# Shaping a minibinder against an SRPBCC domain protein

Our target is an SRPBCC domain-containing protein from Pseudonocardiaceae. The site is largely helical, with acidic side chains beside aromatic and aliphatic ones, and with strands and loops completing the surface.

Here is the target sequence, which may be one domain of the protein: MSEDHRPELEIRVPVTVETAWRALRDKESVLQWHGWQAADLDAEVDQIFFANAVEDAENHVLVADGGDRITVTADGDGARITLTRAPLSGNTEWDAYYRDITEGWIAFLQQLRFVLVHGITTPRRTHFFGTERSRADEAAARLGLSEVADVPPGSPYEAEIAGERVHGRVWFRSDSQLGLSVDEWGNGLLVFGGGMAIVTTYGLDDAEFEALGERWRERWPSASDSPVH

And here is our starting minibinder, 80 residues long: MAFYRRFLYRVFKEFLKFYEKFKEGDEEENKVVKFLRDVKETAKTEEEVSAQIILYMPENGGTLPEFFKIMFRIIKKAKQ

Computed backbone of the complex, before any changes:
């Protein structure tokens, strides 16, 4: 009853149930699709997927830290990965973040889908950019994302993004986010929304990767707060 | 998730506004306040704040939601 009203997120992937399950349970695999690379990613993955997670490996069920449940089931020759959000806690301050946490899972499951659909075996490298949510529209305009505003999921696009003419497909859209595959980033992926951008690459050399980051830093709105002060 | 890390930093910034007004809570709250003061003195980046807090939680039996609830209680008491 109440479980049926909570967001249920789903991706379908062209790999076996066991391969999909391994992508959730092998820490080195989780580090290649979850979140973005930063000094705190390793600790976050440990906390969410391992230290406080409860696993039923026989049935391919994982309850992550905080109570969100991930299930892997067969889907023809492939697999279906389903995430069911934990119920609202009843704590007003925590529940105010419920939708943002749901959007986070949408993005990260779509990053996992990207890796599995494309059979990616090379290490990811990411650039991360953040600003206030109130400046998200400014960031989108400065990066050139208006060119793809009306392109539906699954459709091809061509646009100038952060000063580079790129091609790909709209990988996903959510209430607050846009995902774009980017052929020119070594079969890369952009996740943009909520005042954040995750620029993910797989096949760029060091110079290409750094130049990409510089083009984005030049165009990203300046942060208004210092990290600690 | 990634958004947890942003939330940790955001709630930590709220703690920084009020921490000197916090007088005393229960044993768990006092322990967390002492820890967060140490984070204030040592962390220089958002990522360092998040990493220190995340590493603190397993050693002290916490989950992310429970740690946030403790922080919200501390902030609420400090505002009173």
């Amino acid at each position: 009853m109440s479980e049926d009203h909570r967001p249920e997120l789903e991706i379908r992937v062209p790999v076996t149930v066991e391969t999909a399950w391994r992508a959730l349970r092998d820490k080195e695999s989780v580090l290649q699709w979850h979140g973005w690379q930063a000094a705190d990613l390793d600790a976050e993955v440990d906390q969410i997927f391992f230290a406080n997670a409860v696993e039923d490996a026989e049935n391919h069920v994982l309850v992550a830290d905080g109570g969100d449940r991930i299930t892997v089931t067969a889907d023809g020759d492939g697999a279906r990965i389903t995430l069911t959000r934990a119920p609202l806690s009843g704590n007003t301050e925590w529940d105010a973040y419920y939708r943002d946490i749901t959007e986070g899972w949408i993005a990260f499951l779509q990053q996992l889908r990207f890796v599995l659909v494309h059979g990616i075996t090379t290490p990811r490298r990411t650039h991360f950019f953040g600003t206030e949510r109130s400046r998200a529209d400014e960031a989108a305009a400065r990066l050139g994302l208006s060119e793809v505003a009306d392109v539906p999921p699954g459709s091809p696009y061509e646009a100038e993004i952060a000063g580079e003419r790129v091609h790909g497909r709209v990988w996903f859209r959510s209430d607050s986010q846009l995902g774009l595959s980017v052929d020119e980033w070594g079969n890369g992926l952009l996740v943009f929304g909520g005042g954040m951008a995750i620029v993910t690459t797989y096949g760029l050399d060091d110079a290409e990767f750094e130049a990409l980051g510089e083009r984005w830093r030049e165009r990203w709105p300046s942060a208004s707060d210092s990290p600690v002060h | 998730m990634a958004f947890y890390r942003r939330f940790l930093y955001r709630v930590f910034k709220e703690f920084l506004k009020f921490y000197e007004k916090f007088k005393e809570g229960d044993e768990e709250e006092n322990k967390v306040v002492k820890f967060l003061r140490d984070v204030k003195e040592t962390a220089k980046t958002e990522e360092e704040v998040s990493a220190q807090i995340i590493l603190y939680m397993p050693e002290n039996g916490g989950t992310l939601p429970e740690f946030f609830k403790i922080m919200f209680r501390i902030i609420k008491k400090a505002k009173q």

Every structure and binding effect here comes from computation, with nothing measured at the bench. We compare each mutant with the template, meaning the best design so far. Mutations are always in the binder.

## Valine in place of Phe72

Introducing valine in place of Phe72 lowers the predicted affinity. On binder helix 4, the phenylalanine rests against target Glu93 and Trp94. Valine may be too short here, but the mutant cannot be placed reliably, so that is only an inference.

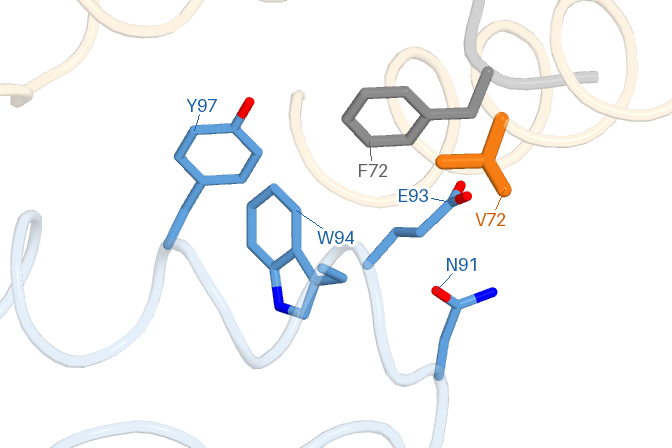
Valine (orange) in place of Phe72 (gray), with target Glu93, Trp94 and Tyr97 in blue. Dashes in these pictures mark polar contacts in a single prediction; the text counts only contacts that most of the models share.

## Leucine in place of Phe68

With leucine in place of Phe68, the interface is predicted to bind worse. This ring, also on helix 4, lies against target Trp94. We have no trustworthy structure for the mutant, though leucine plausibly matches the flat indole less well.

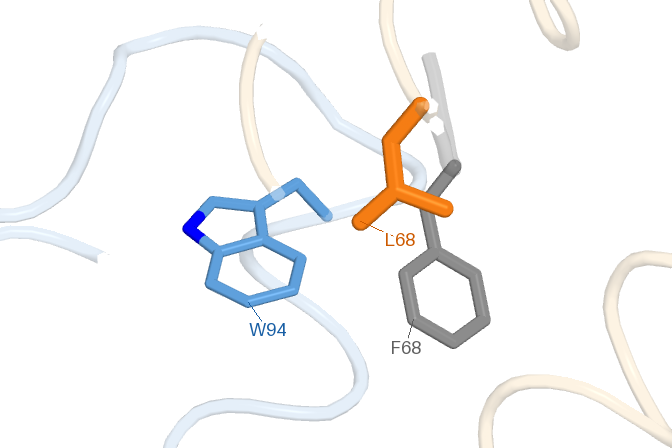
Leucine in place of Phe68, with target Trp94.

## Tyrosine in place of Phe7, aspartate in place of Phe72

Putting tyrosine in place of Phe7 and aspartate in place of Phe72 should weaken binding, by this prediction. Binder Phe7 meets target Tyr97, and Phe72 meets target Glu93 and Trp94. An aspartate might repel that glutamate, but the mutant's binding mode is uncertain, and we cannot separate the two mutations.

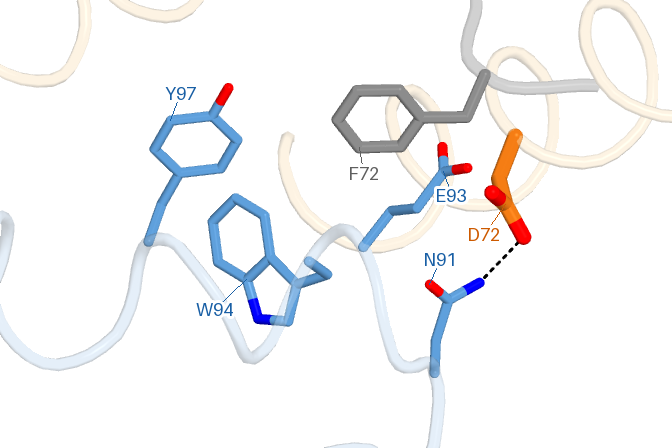
Aspartate in place of Phe72, with target Glu93, Trp94 and Tyr97.

## Tyrosine in place of Met1

Tyrosine in place of Met1 decreases the computed affinity. In the binder's opening loop, methionine touches target Ile101 and makes a backbone hydrogen bond to target Glu44. A rigid ring may fit less readily than a flexible chain, though no dependable model shows where it goes. The starting design remains our template.

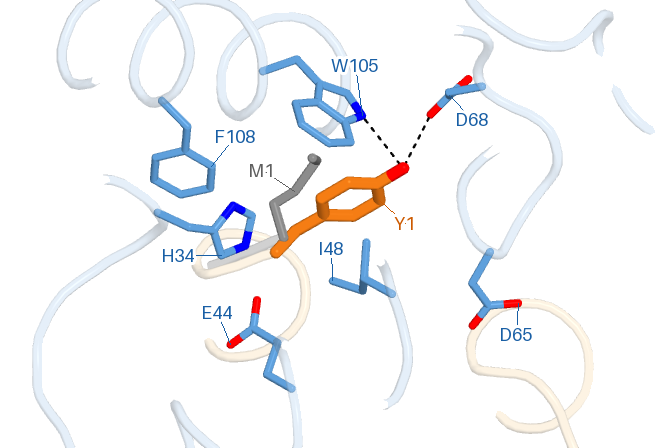
Tyrosine in place of Met1, with target Glu44, Ile48, Trp105 and Phe108.

## Isoleucine in place of Phe7

With isoleucine in place of Phe7, the modelled interface binds far better. This helix 1 position keeps target Tyr97 and adds target Ile101, suggesting that a branched aliphatic group nests better between them. Binder Arg6 also gains target Phe128, and binder Phe72 reaches Tyr97. This mutant becomes the template.

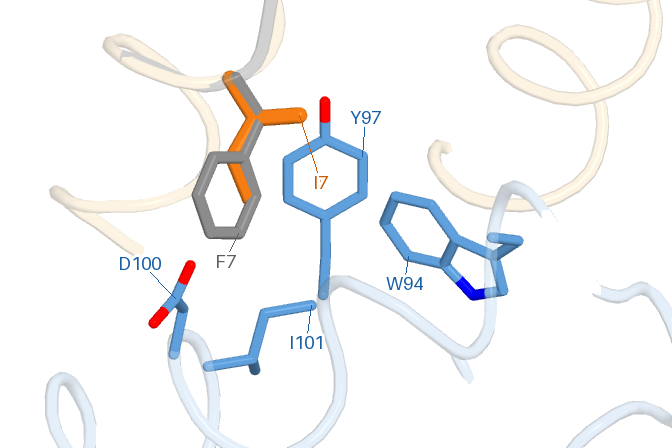
Isoleucine in place of Phe7, with target Tyr97 and Ile101.

## Asparagine in place of Thr63

Asparagine in place of Thr63 is expected to make little difference to binding. Both loop residues only graze target Gln47, Asn52 and Asp65. Elsewhere, new contacts with target Ser226 and Val228 may offset a lost hydrogen bond from binder Gly62 to Gln47. We keep threonine.

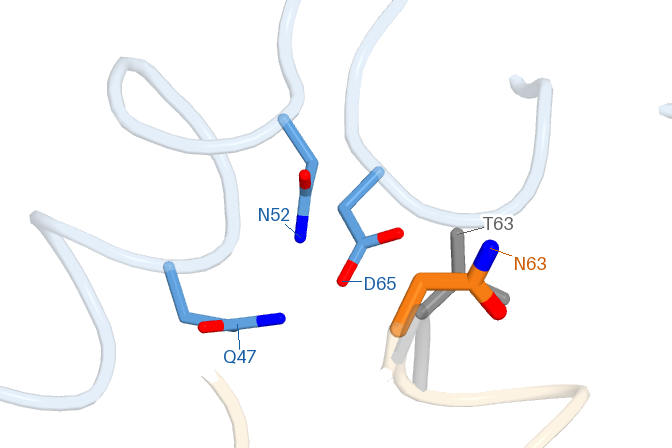
Asparagine in place of Thr63, with target Gln47, Asn52 and Asp65.

## Glutamate in place of Arg5

Introducing glutamate in place of Arg5 reduces the predicted affinity. From helix 1, arginine forms salt bridges with target Asp40 and Glu44, lies against Trp36 and Leu41, and hydrogen-bonds to the Trp36 backbone. Glutamate gives this up and brings a negative charge near Asp40, probably turning attraction into repulsion. Arginine stays.

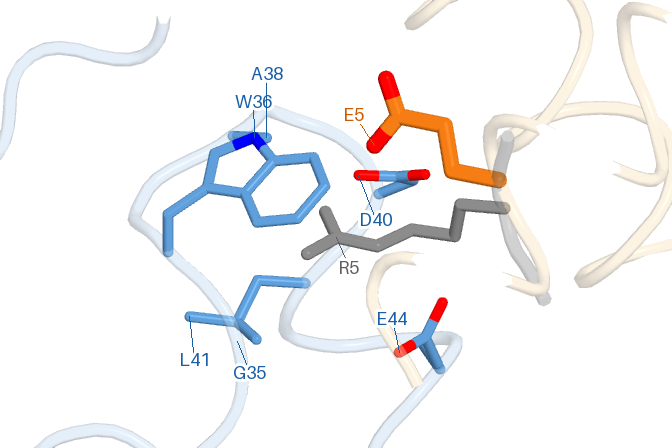
Glutamate in place of Arg5, with target Trp36, Asp40, Leu41 and Glu44.

## Serine in place of Phe3

For the mutant with serine in place of Phe3, the computed interface binds better. Phenylalanine contacts target Ile101 and Gly104, whereas serine sits against target Trp36 and Phe108. Backbone hydrogen bonds appear from binder Ala2 to target Asp100 and from binder Tyr4 to target Glu44. The smaller residue seems to let the opening loop resettle, and we carry it forward.

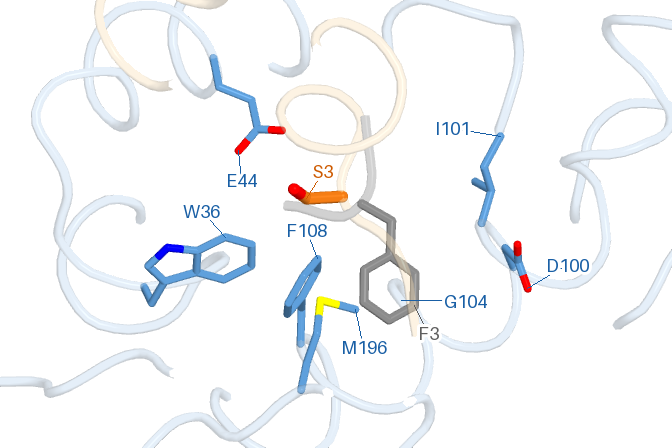
Serine in place of Phe3, with target Trp36, Ile101, Gly104 and Phe108.

## Phenylalanine in place of Met1, aspartate in place of Lys69

Phenylalanine in place of Met1, together with aspartate in place of Lys69, is expected to weaken binding. Methionine now lies among target Glu103, Gln177, Val191, Met196 and Ile198, and the ring adds Gly104 and Gly193. On helix 4, aspartate hydrogen-bonds to target Asn91, which lysine simply touches, while binder Pro65 loses target Trp94. These contacts do not clearly explain the result, and neither mutation is kept.

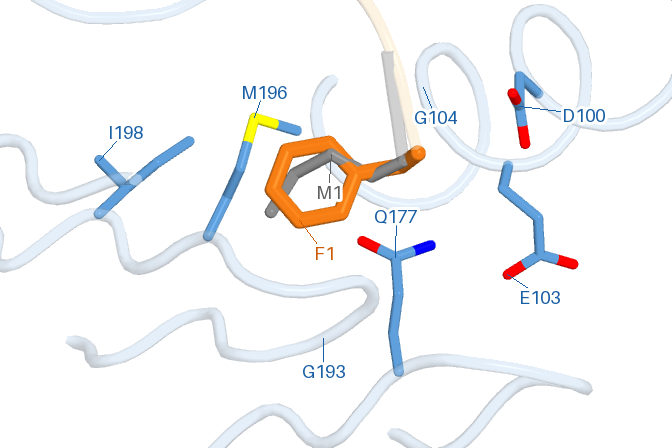
Phenylalanine in place of Met1, with target Glu103, Gln177, Met196 and Ile198.

## Leucine in place of Ile54

Introducing leucine in place of Ile54 raises the predicted affinity. On helix 3, both isomers meet target Ala43, Glu44 and Gln47, so leucine's shape may simply fit better. Farther away, binder Arg10 is no longer near the like charge of target Arg133, and binder Phe72 leaves target Tyr97. Leucine joins the template.

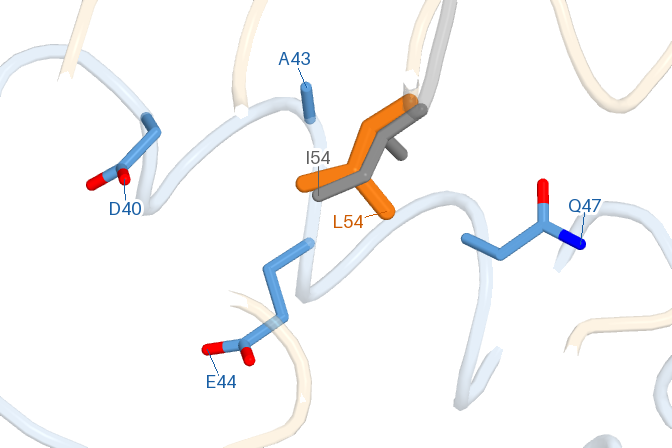
Leucine in place of Ile54, with target Ala43, Glu44 and Gln47.

## Histidine in place of Met1, serine in place of Met57

With histidine in place of Met1 and serine in place of Met57, the modelled interface binds worse. Met1 touches target Glu103, Gly104, Gln177, Val191 and Met196, and histidine retains only Met196. On helix 3, serine hardly reaches target Gln47, where Met57 rests. Either loss of packing could be responsible, and both methionines stay.

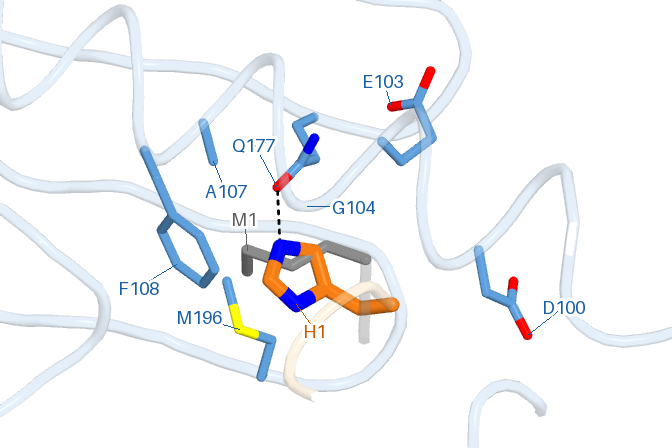
Histidine in place of Met1, with target Glu103, Gly104, Gln177 and Met196.

## Isoleucine in place of Phe72

Isoleucine in place of Phe72 should leave predicted binding about the same. It holds target Glu93 but loses Trp94, so that aromatic contact appears dispensable in this template. Remember that valine was tried in a different background. Phenylalanine remains.

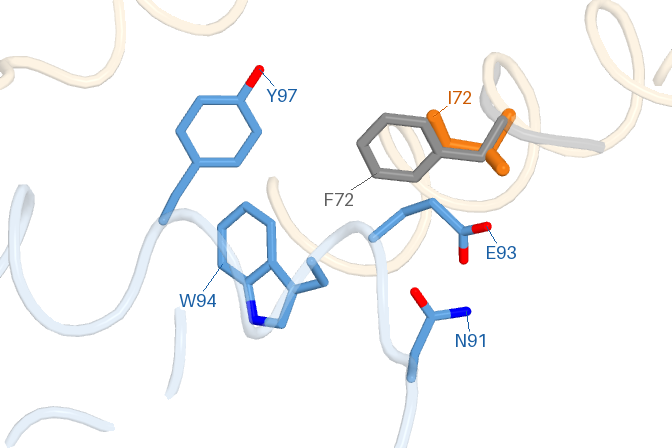
Isoleucine in place of Phe72, with target Glu93 and Trp94.

## Alanine in place of Leu54

Alanine in place of Leu54 sharply decreases the computed affinity. It still touches target Ala43 and Gln47 but misses Glu44. Binder Tyr4 and Arg5 lose their backbone hydrogen bonds to that glutamate, and binder Leu55 leaves Ala43. Leucine's bulk apparently supports the surrounding interface, so it stays.

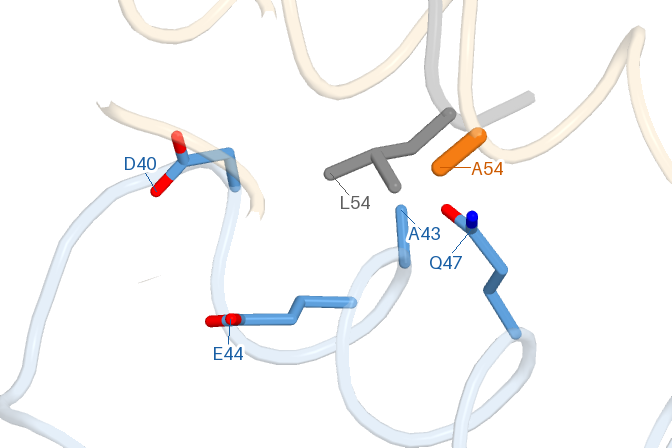
Alanine in place of Leu54, with target Ala43, Glu44 and Gln47.

## Leucine in place of Arg6

With leucine in place of Arg6, the interface is predicted to bind much as before. This helix 1 position retains target Trp36 and Met196 and loses Phe128, while binder Glu47 gains target Ala39. Positive charge seems unnecessary here, unlike next door at Arg5. The template is unchanged.

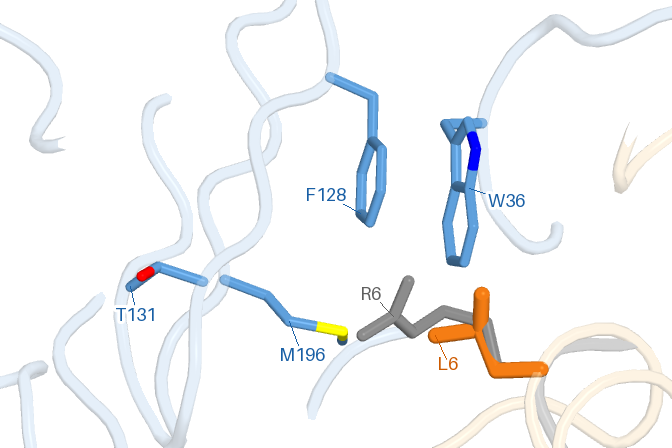
Leucine in place of Arg6, with target Trp36, Phe128 and Met196.

## Phenylalanine in place of Ala51

Putting phenylalanine in place of Ala51 is expected to make binding weaker. From helix 3, the ring keeps target Asp40 and adds Ala43, but binder Leu55 loses Ala43 and binder Pro58 loses the target's own Ala51. The rigid ring may crowd its neighbours, and we leave it behind.

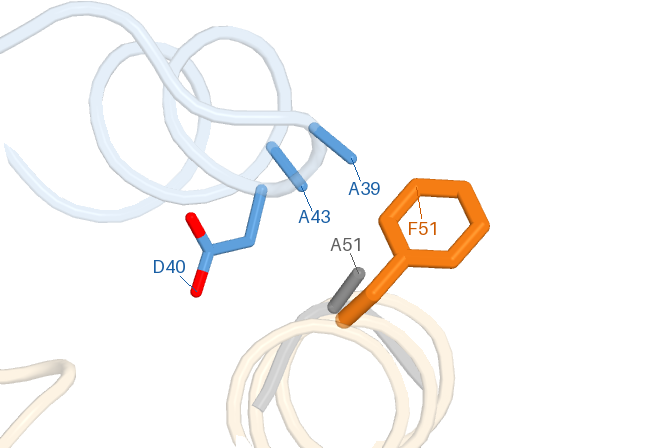
Phenylalanine in place of binder Ala51, with target Ala39, Asp40 and Ala43.

## Glycine in place of Arg10

Introducing glycine in place of Arg10 leaves the predicted affinity essentially unchanged. This helix 1 arginine only brushes target Tyr97, so there is probably little to lose. Glycine makes no lasting contact, while binder Phe72 regains Tyr97. The template stands.

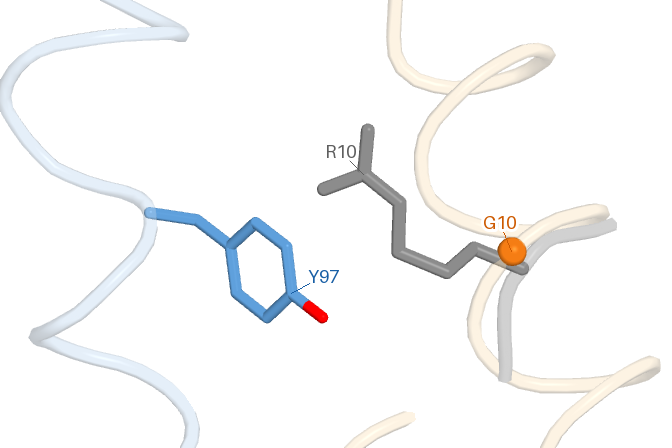
Glycine in place of Arg10, with target Tyr97.

## Lysine in place of Ala51, leucine in place of Gly62

With lysine in place of Ala51 and leucine in place of Gly62, the computed interface binds better. Lysine, like alanine, touches target Asp40 and may complement its charge, although no salt bridge appears. In the loop, leucine preserves the backbone hydrogen bond to target Gln47 but drops the one to Asn52. Binder Pro58 again loses target Ala51. The contacts do not tell us which mutation helps, and both go forward.

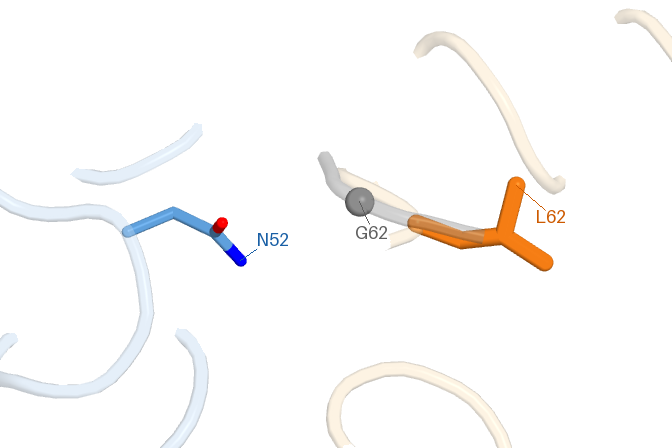
Leucine in place of Gly62, with target Asn52.

## Threonine in place of Val11

Threonine in place of Val11 is expected to make binding about the same. These similarly shaped residues on helix 1 both just skim target Tyr97, which may be why the hydroxyl matters little. We keep valine.

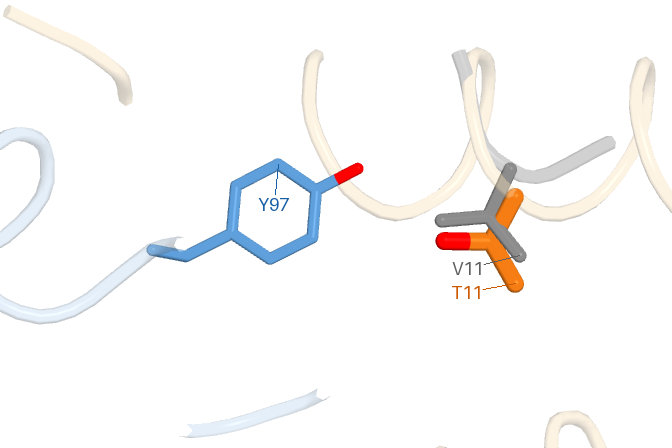
Threonine in place of Val11, with target Tyr97.

## The mutations taken together

The best design carries serine in place of Phe3, isoleucine in place of Phe7, lysine in place of Ala51, leucine in place of Ile54 and leucine in place of Gly62. It is predicted to bind far better than the start, and its interface is modelled with confidence.

Here is its sequence: MASYRRILYRVFKEFLKFYEKFKEGDEEENKVVKFLRDVKETAKTEEEVSKQILLYMPENGLTLPEFFKIMFRIIKKAKQ

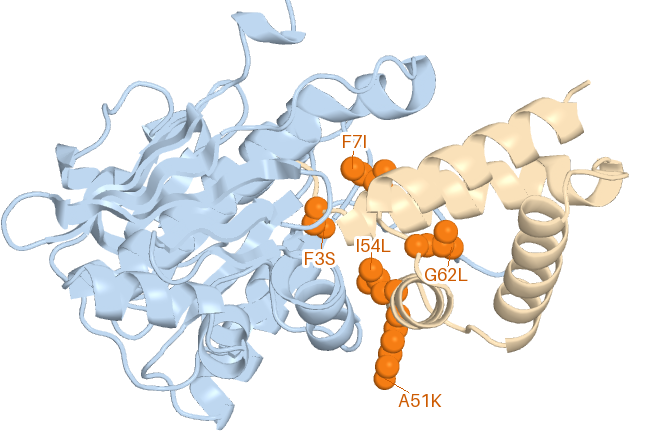
The final complex, with the target pale blue, the binder pale orange and side chains that differ from the start as orange spheres.

So what does this target want from a binder? The predictions favor arginine at binder position 5, paired with target Asp40 and Glu44, and leucine at 54, against target Ala43, Glu44 and Gln47. They favor a branched aliphatic residue at 7, meeting target Tyr97 and Ile101, a small residue such as serine at 3, and an aromatic ring at 68 beside target Trp94.

Less certainly, they favor flexible methionine at 1 and a sizeable hydrophobic residue at 72. Lysine at 51 and leucine at 62 are supported only as a pair, while positions 6, 10, 11 and 63 tolerate the replacements tried.

The predictions argue against negative charge at 5, against trimming 54 to alanine, and against aromatic rings at 1, 3, 7 and 51. A side chain that touches more of the target can still lower predicted affinity, so always look at what happens to its neighbours.